# A helical minibinder on the sheet of elongation factor 1-beta

An arginine stands out from the β-sheet of elongation factor 1-beta from the TACK group of archaea, offering both a charged tip and a long aliphatic stem beside a patch of leucine and isoleucine. A 64-residue minibinder lays its third helix across this surface. All the structures and binding effects described here come from computation rather than experiment.

Target sequence: MGKVLVLVRLLPEDVETTPETLLERVKEKLPEIYEVLRHQAEPIAFGLQALRMIIAMPEEYIGGTNELEEILSQVQGVSQVDVLNVSRAL

Starting binder: SIEEFIKEVIREYLEAGGELDEDELMDILMEIGERYYGFKSEQARAAFKDAAWVNVTAAELELQ

A model of the two together, with the target as the first chain:
């Protein structure tokens, strides 16, 4: 099965936007072709935590990670989207 | 490349009868990666760790 795994990091707008909240919002907005496989909170600064996610997407998807990045940047509470790694599964 | 290196280590580990345990495999990868690459900055180490986490996750996906 041709899947691509993308590691992204979402930076919150403020300390009140938690990784748990971001994850809920991501799952509500993310099209079904994307699947969140794993997630983890990352402390950035005092009180501020980023959300790290490994997201699976179809290998044949023409847009690469650009569409995923745009979708994630529109999630309420997200100030920045970083793509940290892209790897093929299989 | 770093990705090819990581995939080869994972393959050899599993072929040798290793169990797919995320924590253990990550520890092995970081130790071997440090020995082979000698991480000269926090950024280089973090990039390797990120790639390792993604590829361990990929290996787990294949076994499901």
């Amino acid at each position: 099965m041709g899947k691509v795994l993308v590691l992204v990091r979402l930076l919150p707008e403020d300390v009140e936007t938690t990784p748990e909240t971001l994850l809920e919002r991501v799952k509500e907005k993310l099209p079904e072709i994307y699947e969140v496989l794993r997630h983890q909170a990352e402390p950035i600064a005092f009180g501020l935590q980023a959300l790290r996610m490994i997201i699976a997407m179809p290998e044949e998807y023409i847009g690469g990670t650009n569409e995923l990045e745009e979708i994630l940047s529109q999630v309420q509470g997200v100030s920045q989207v970083d793509v940290l790694n892209v790897s093929r599964a299989l | 490349s770093i990705e090819e290196f990581i995939k080869e280590v994972i393959r050899e580990y599993l072929e040798a009868g290793g169990e797919l345990d995320e924590d253990e495999l990550m520890d092995i990868l970081m130790e071997i990666g440090e020995r082979y690459y000698g991480f000269k900055s926090e950024q280089a180490r973090a990039a390797f760790k990120d790639a390792a986490w993604v590829n361990v996750t990929a290996a787990e996906l294949e076994l499901q």

The arginine is target Arg38, which forms salt bridges with binder Glu22 and Glu60. Along the binder's third helix, Trp53, Val54 and Thr57 cover the hydrophobic patch of target Leu5, Leu7, Leu37 and Ile54, while Asp50 pairs with target Arg52. Binder Glu3 and Asn55 hydrogen-bond to target Ser87, and binder Lys7 to the backbone of target Arg88.

## The polar rim and the centre of the sheet

The first mutant, Glu3Lys/Gly18Tyr/Ala51Met, ranks far lower than the starting design and is dropped. Lys3 only grazes target Ser87, where glutamate made a hydrogen bond, and the bonds from binder Lys7 and Asn55 go too, although Trp53 gains a contact with target His39. Loop position 18 has no steady contact either way, and Met51, like alanine, hardly reaches target Asn85. The broken polar network is a plausible cause, but the swaps cannot be separated here.

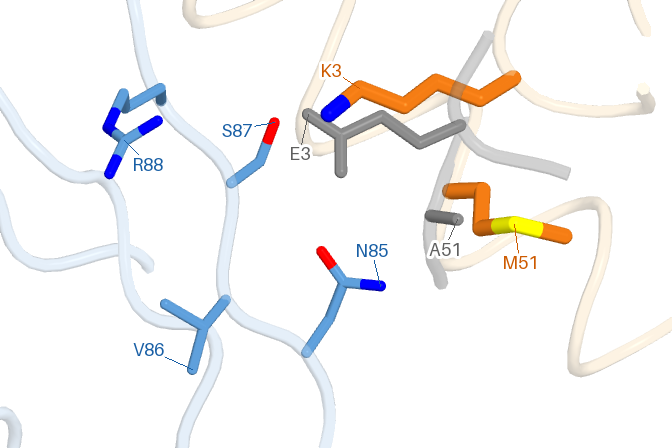
Glu3Lys and Ala51Met beside target Asn85, Ser87 and Arg88, with old side chains in gray, new ones in orange and target residues in blue. Each close-up shows one of several predicted models, with close polar atoms joined by dashes; the text counts only contacts that most of the models share.

Trp53Glu/Leu61Ala/Glu62Leu scores far below the starting design, and the binder can no longer be placed reliably. Trp53 had spread over target Leu7, Arg38, Gln40, Arg52 and Ile54, Leu61 made only glancing contacts, and Glu62 bonded to the backbone of target Leu90. Trading a broad aromatic ring for a charge over hydrophobic surface is the likeliest problem, though that is an inference.

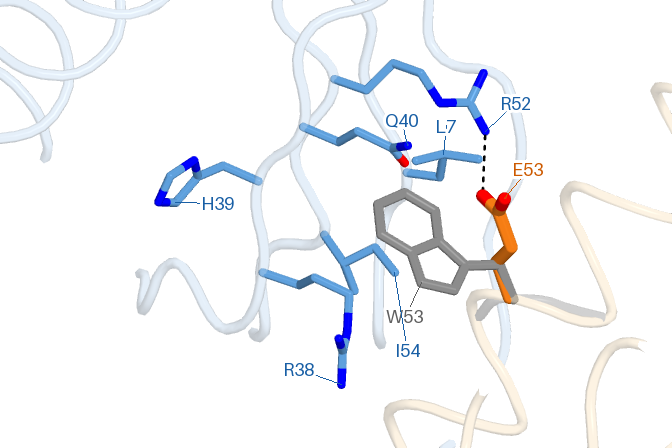
Trp53Glu among target Leu7, Arg38, Gln40, Arg52 and Ile54.

Ala58Met is predicted to bind more tightly and becomes the best design so far. Alanine reached only target Ala89, whereas methionine also lies against Leu5 and Arg88. Its long, flexible side chain probably extends the buried surface enough to outweigh the accompanying loss of binder Glu62's hold on target Leu90.

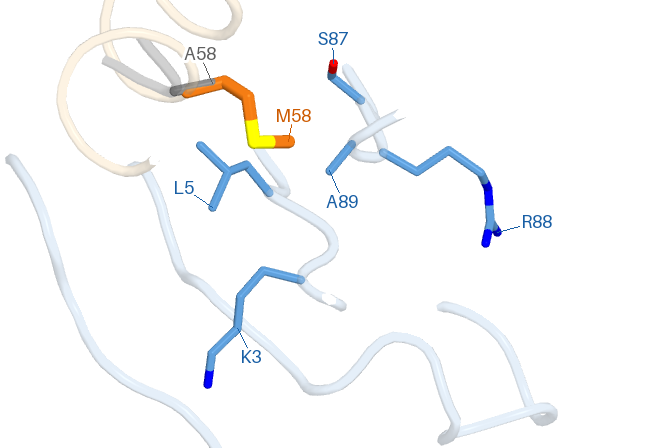
Ala58Met with target Leu5, Arg88 and Ala89.

## Around Arg38 and the target's tail

With Glu22Arg, on the second helix, the design ranks about level with the best so far, and glutamate stays. A salt bridge to target Arg38 gives way to two positive charges close together, and binder Thr57 loses the contact with Arg38 that it has in the Met58 design. That this costs so little suggests the pair is exposed to water, which would soften both attraction and repulsion.

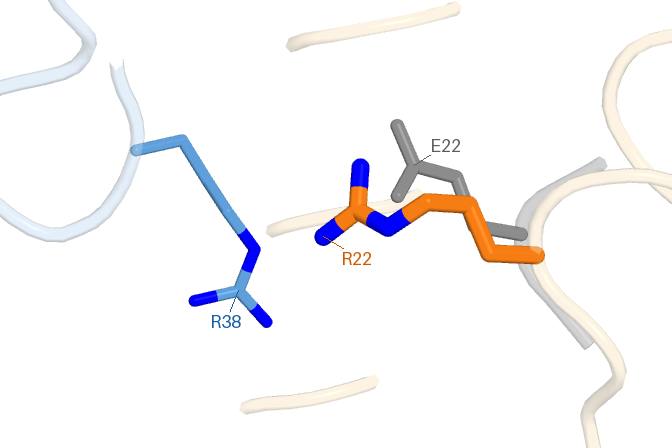
Glu22Arg next to target Arg38.

Glu62Gln leaves predicted binding essentially unchanged and is not kept. Position 62 now only skims target Ala89 and Leu90, whether as acid or amide, so there is little for its charge to do. Binder Thr57 again lets go of target Arg38 at no evident cost.

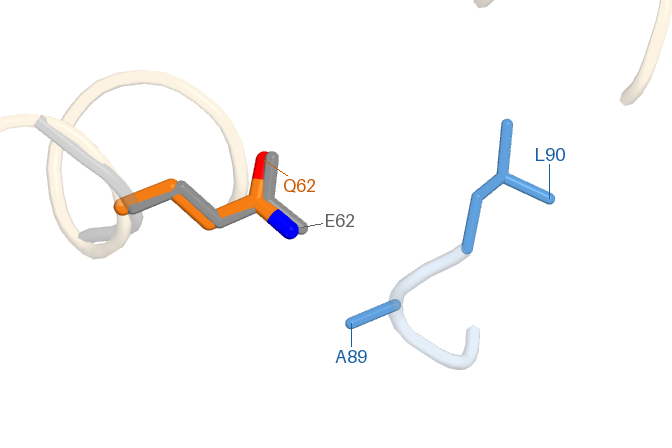
Glu62Gln near target Ala89 and Leu90.

Thr57Ile scores above the best design so far and is carried forward. Threonine sat against target Leu5, Leu37, Arg38 and Ile54 and hydrogen-bonded to Arg38. Isoleucine gives up that bond and keeps the same neighbours. A larger, wholly nonpolar side chain presumably suits a site lined by aliphatic residues and an arginine's stem.

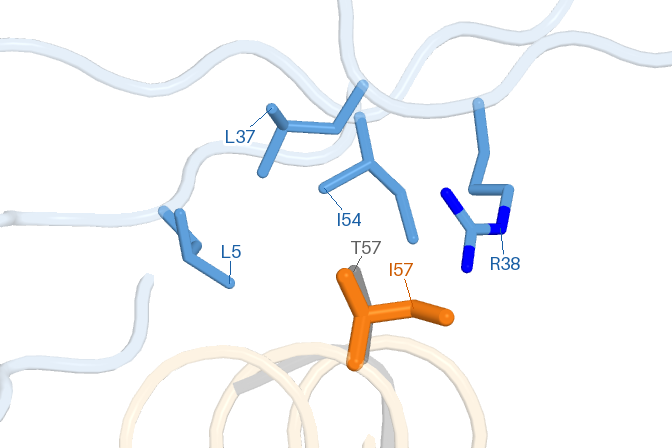
Thr57Ile among target Leu5, Leu37, Arg38 and Ile54.

## Along the third helix

The mutant Ala51His/Trp53Tyr/Glu60Asn is predicted to bind far more weakly. His51 gains packing and a hydrogen bond with target Asn85, but Tyr53 retains only target Ile54, where tryptophan also covered Leu7, Arg38 and Gln40. Asn60 loses the salt bridge to Arg38, and binder Ile57 comes off target Leu37. The losses appear to outweigh the gain, though no single swap can be blamed.

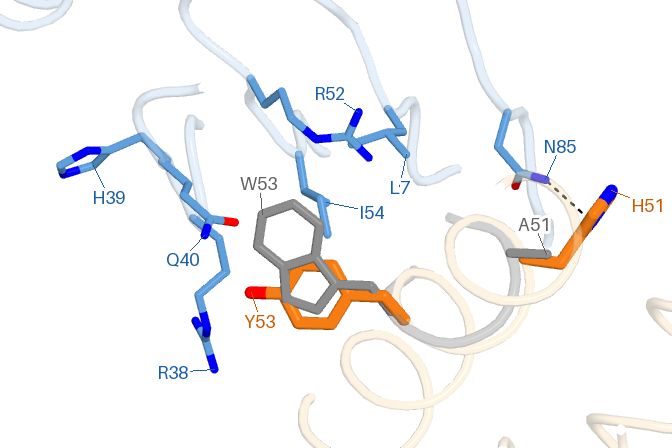
Trp53Tyr and Ala51His with target Leu7, Arg38, Gln40, Ile54 and Asn85.

Leu61Ile ranks about the same as the best design so far, so leucine remains. Isoleucine settles against target Leu5 and Leu37, where leucine only brushed Leu5. Extra contact at this end of the patch seems to add little.

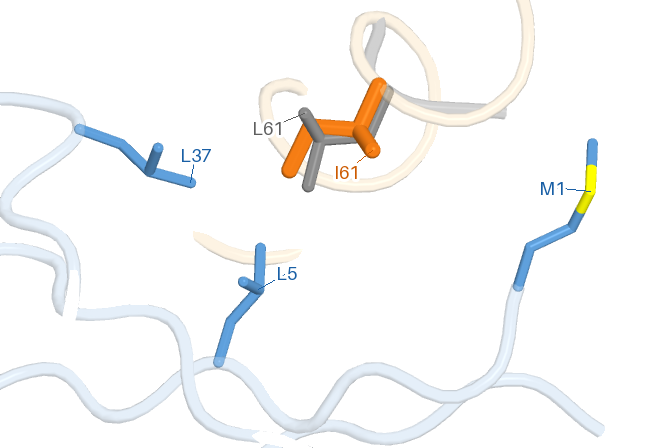
Leu61Ile beside target Leu5 and Leu37.

Asp50Met scores far below the best design so far, leaving no dependable model of the complex. Aspartate rested on target Leu7 while pairing with Arg52. Methionine could plausibly supply the packing, but it offers the arginine no good polar partner.

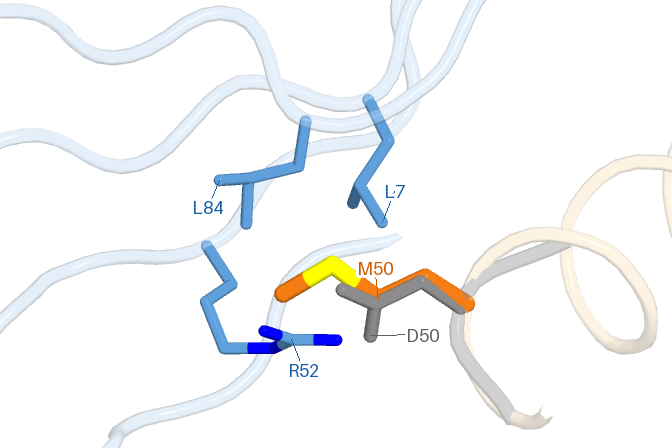
Asp50Met laid onto the earlier design's pose, with target Leu7, Arg52 and Leu84.

Asp50His/Val54Ala/Glu62Leu also ranks far lower, and how it would sit on the target is uncertain. It removes the carboxylate facing target Arg52 and trims the valine that lay against target Leu5, Leu7, Ile54 and Asn85. Either change could be costly, while position 62, with so little contact to lose, is a less likely cause.

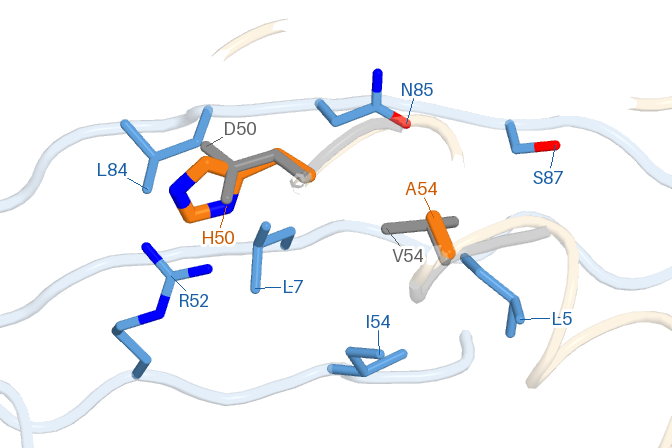
Val54Ala and Asp50His laid onto the earlier design's pose, with target Leu5, Leu7, Arg52, Ile54 and Asn85.

Ala51Leu is predicted to bind more weakly. Both side chains make only slight contact with target Asn85, so the contacts do not explain the drop.

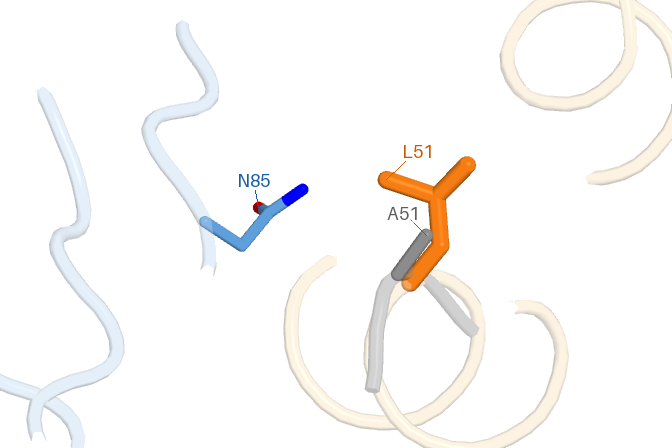
Ala51Leu next to target Asn85.

With Val54Gln the design scores far below the best so far and has no well-defined binding position. Valine occupied the middle of the patch, against target Leu5, Leu7 and Ile54. A longer, polar side chain there would probably have to shed water with few hydrogen bonds in return.

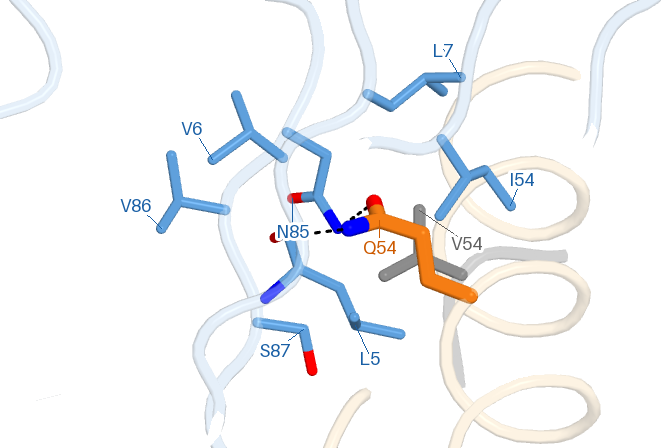
Val54Gln among target Leu5, Leu7, Ile54 and Asn85.

Ala51Ile ranks far lower, and alanine stays. Again the faint contact with target Asn85 is unchanged and offers no explanation. Bulk here may disturb the binder itself, with β-branched isoleucine suiting a helix less well than leucine, but that is conjecture.

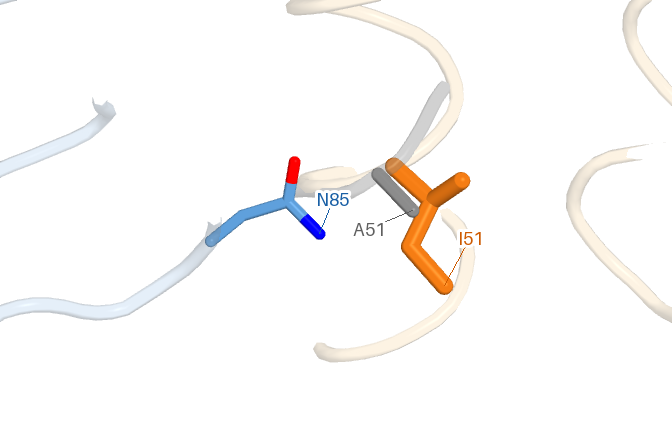
Ala51Ile next to target Asn85.

## The partners of Ser87 and Arg52

Glu3Leu, on the first helix, is predicted to bind far more weakly. Glutamate both leaned on target Ser87 and hydrogen-bonded to it, whereas leucine scarcely meets it. Lysine lost the same bond in the first mutant, and this single swap supports the idea that position 3 needs a hydrogen-bond acceptor.

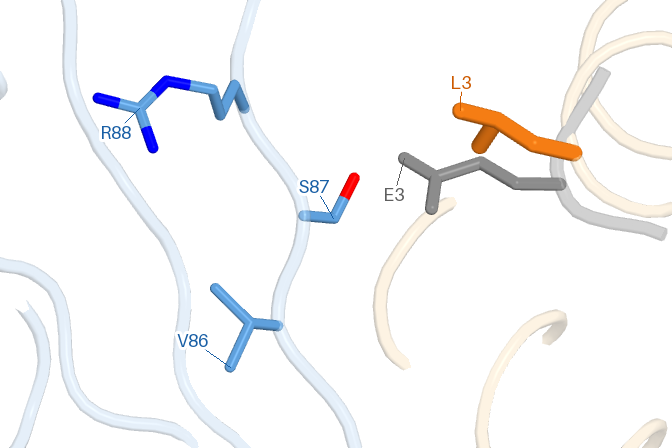
Glu3Leu with target Val86, Ser87 and Arg88.

Asp50Asn scores on a par with the best design so far, which keeps its aspartate. Asparagine stays on target Leu7, touches Leu84 and replaces the salt bridge to Arg52 with a hydrogen bond. Set beside the methionine and histidine mutants, this suggests that a compact side chain presenting an oxygen to the arginine matters more than formal charge.

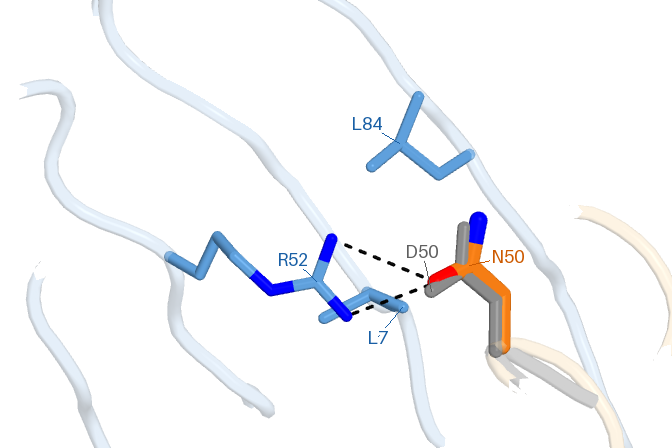
Asp50Asn with target Leu7, Arg52 and Leu84.

Lys7Arg/Tyr36Glu/Asn55Gln ranks higher and is adopted. Arg7 preserves lysine's bond to the backbone of target Arg88, adds one to Ser87 and lies against Leu90. Gln55 bonds to Ser87 as asparagine did, and position 36 has no steady target contact before or after. The wider reach of the guanidinium group is an attractive explanation, but no mutant isolates it.

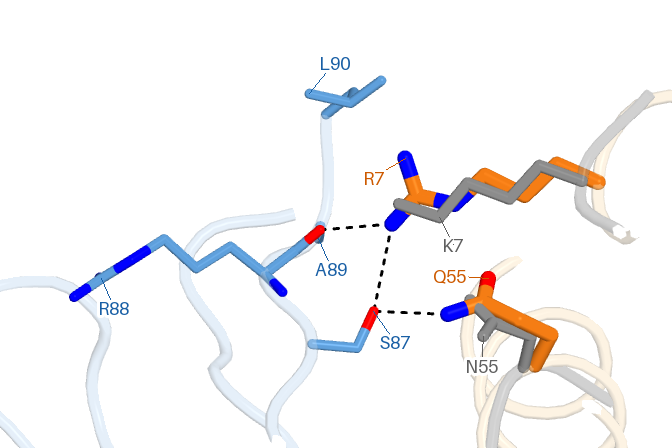
Lys7Arg and Asn55Gln with target Ser87, Arg88 and Leu90.

## The whole interface

The best design overall carries Lys7Arg/Tyr36Glu/Asn55Gln/Thr57Ile/Ala58Met. It is predicted to bind far more tightly than the start, and its interface is modelled with confidence.

Final binder: SIEEFIREVIREYLEAGGELDEDELMDILMEIGEREYGFKSEQARAAFKDAAWVQVIMAELELQ

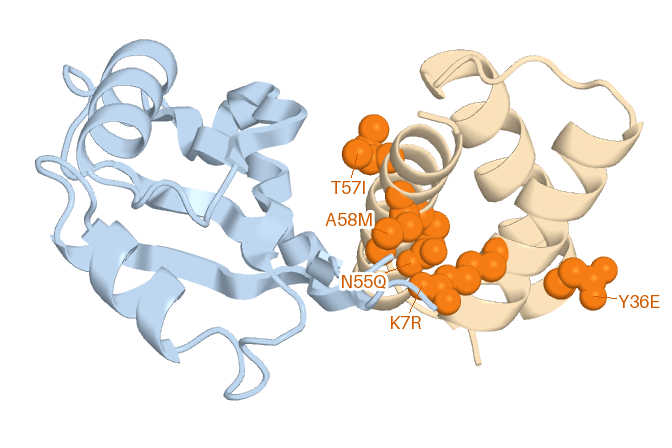
The final complex, with the target in pale blue, the binder in pale orange and side chains that differ from the start as orange spheres.

The predictions favor a helix that covers target Leu5, Leu7, Leu37 and Ile54 with nonpolar side chains: a broad tryptophan at binder position 53, a compact valine at 54, isoleucine at 57 and a methionine at 58 long enough to reach Leu5 and Arg88. Around that core they favor polar partners, with aspartate or asparagine at 50 for target Arg52, and glutamate at 3 for target Ser87. Arginine at 7 and glutamine at 55 complete that rim, although they are supported only as a set with Glu36.

Binder positions 22, 61 and 62 tolerate the single swaps tried, while Glu60's salt bridge to target Arg38 is never tested alone. The predictions argue against bulky residues at 51, a polar side chain at 54 and nonpolar replacements at 3 or 50. Less certainly, since the evidence comes from combined swaps, they also argue against anything smaller than tryptophan at 53.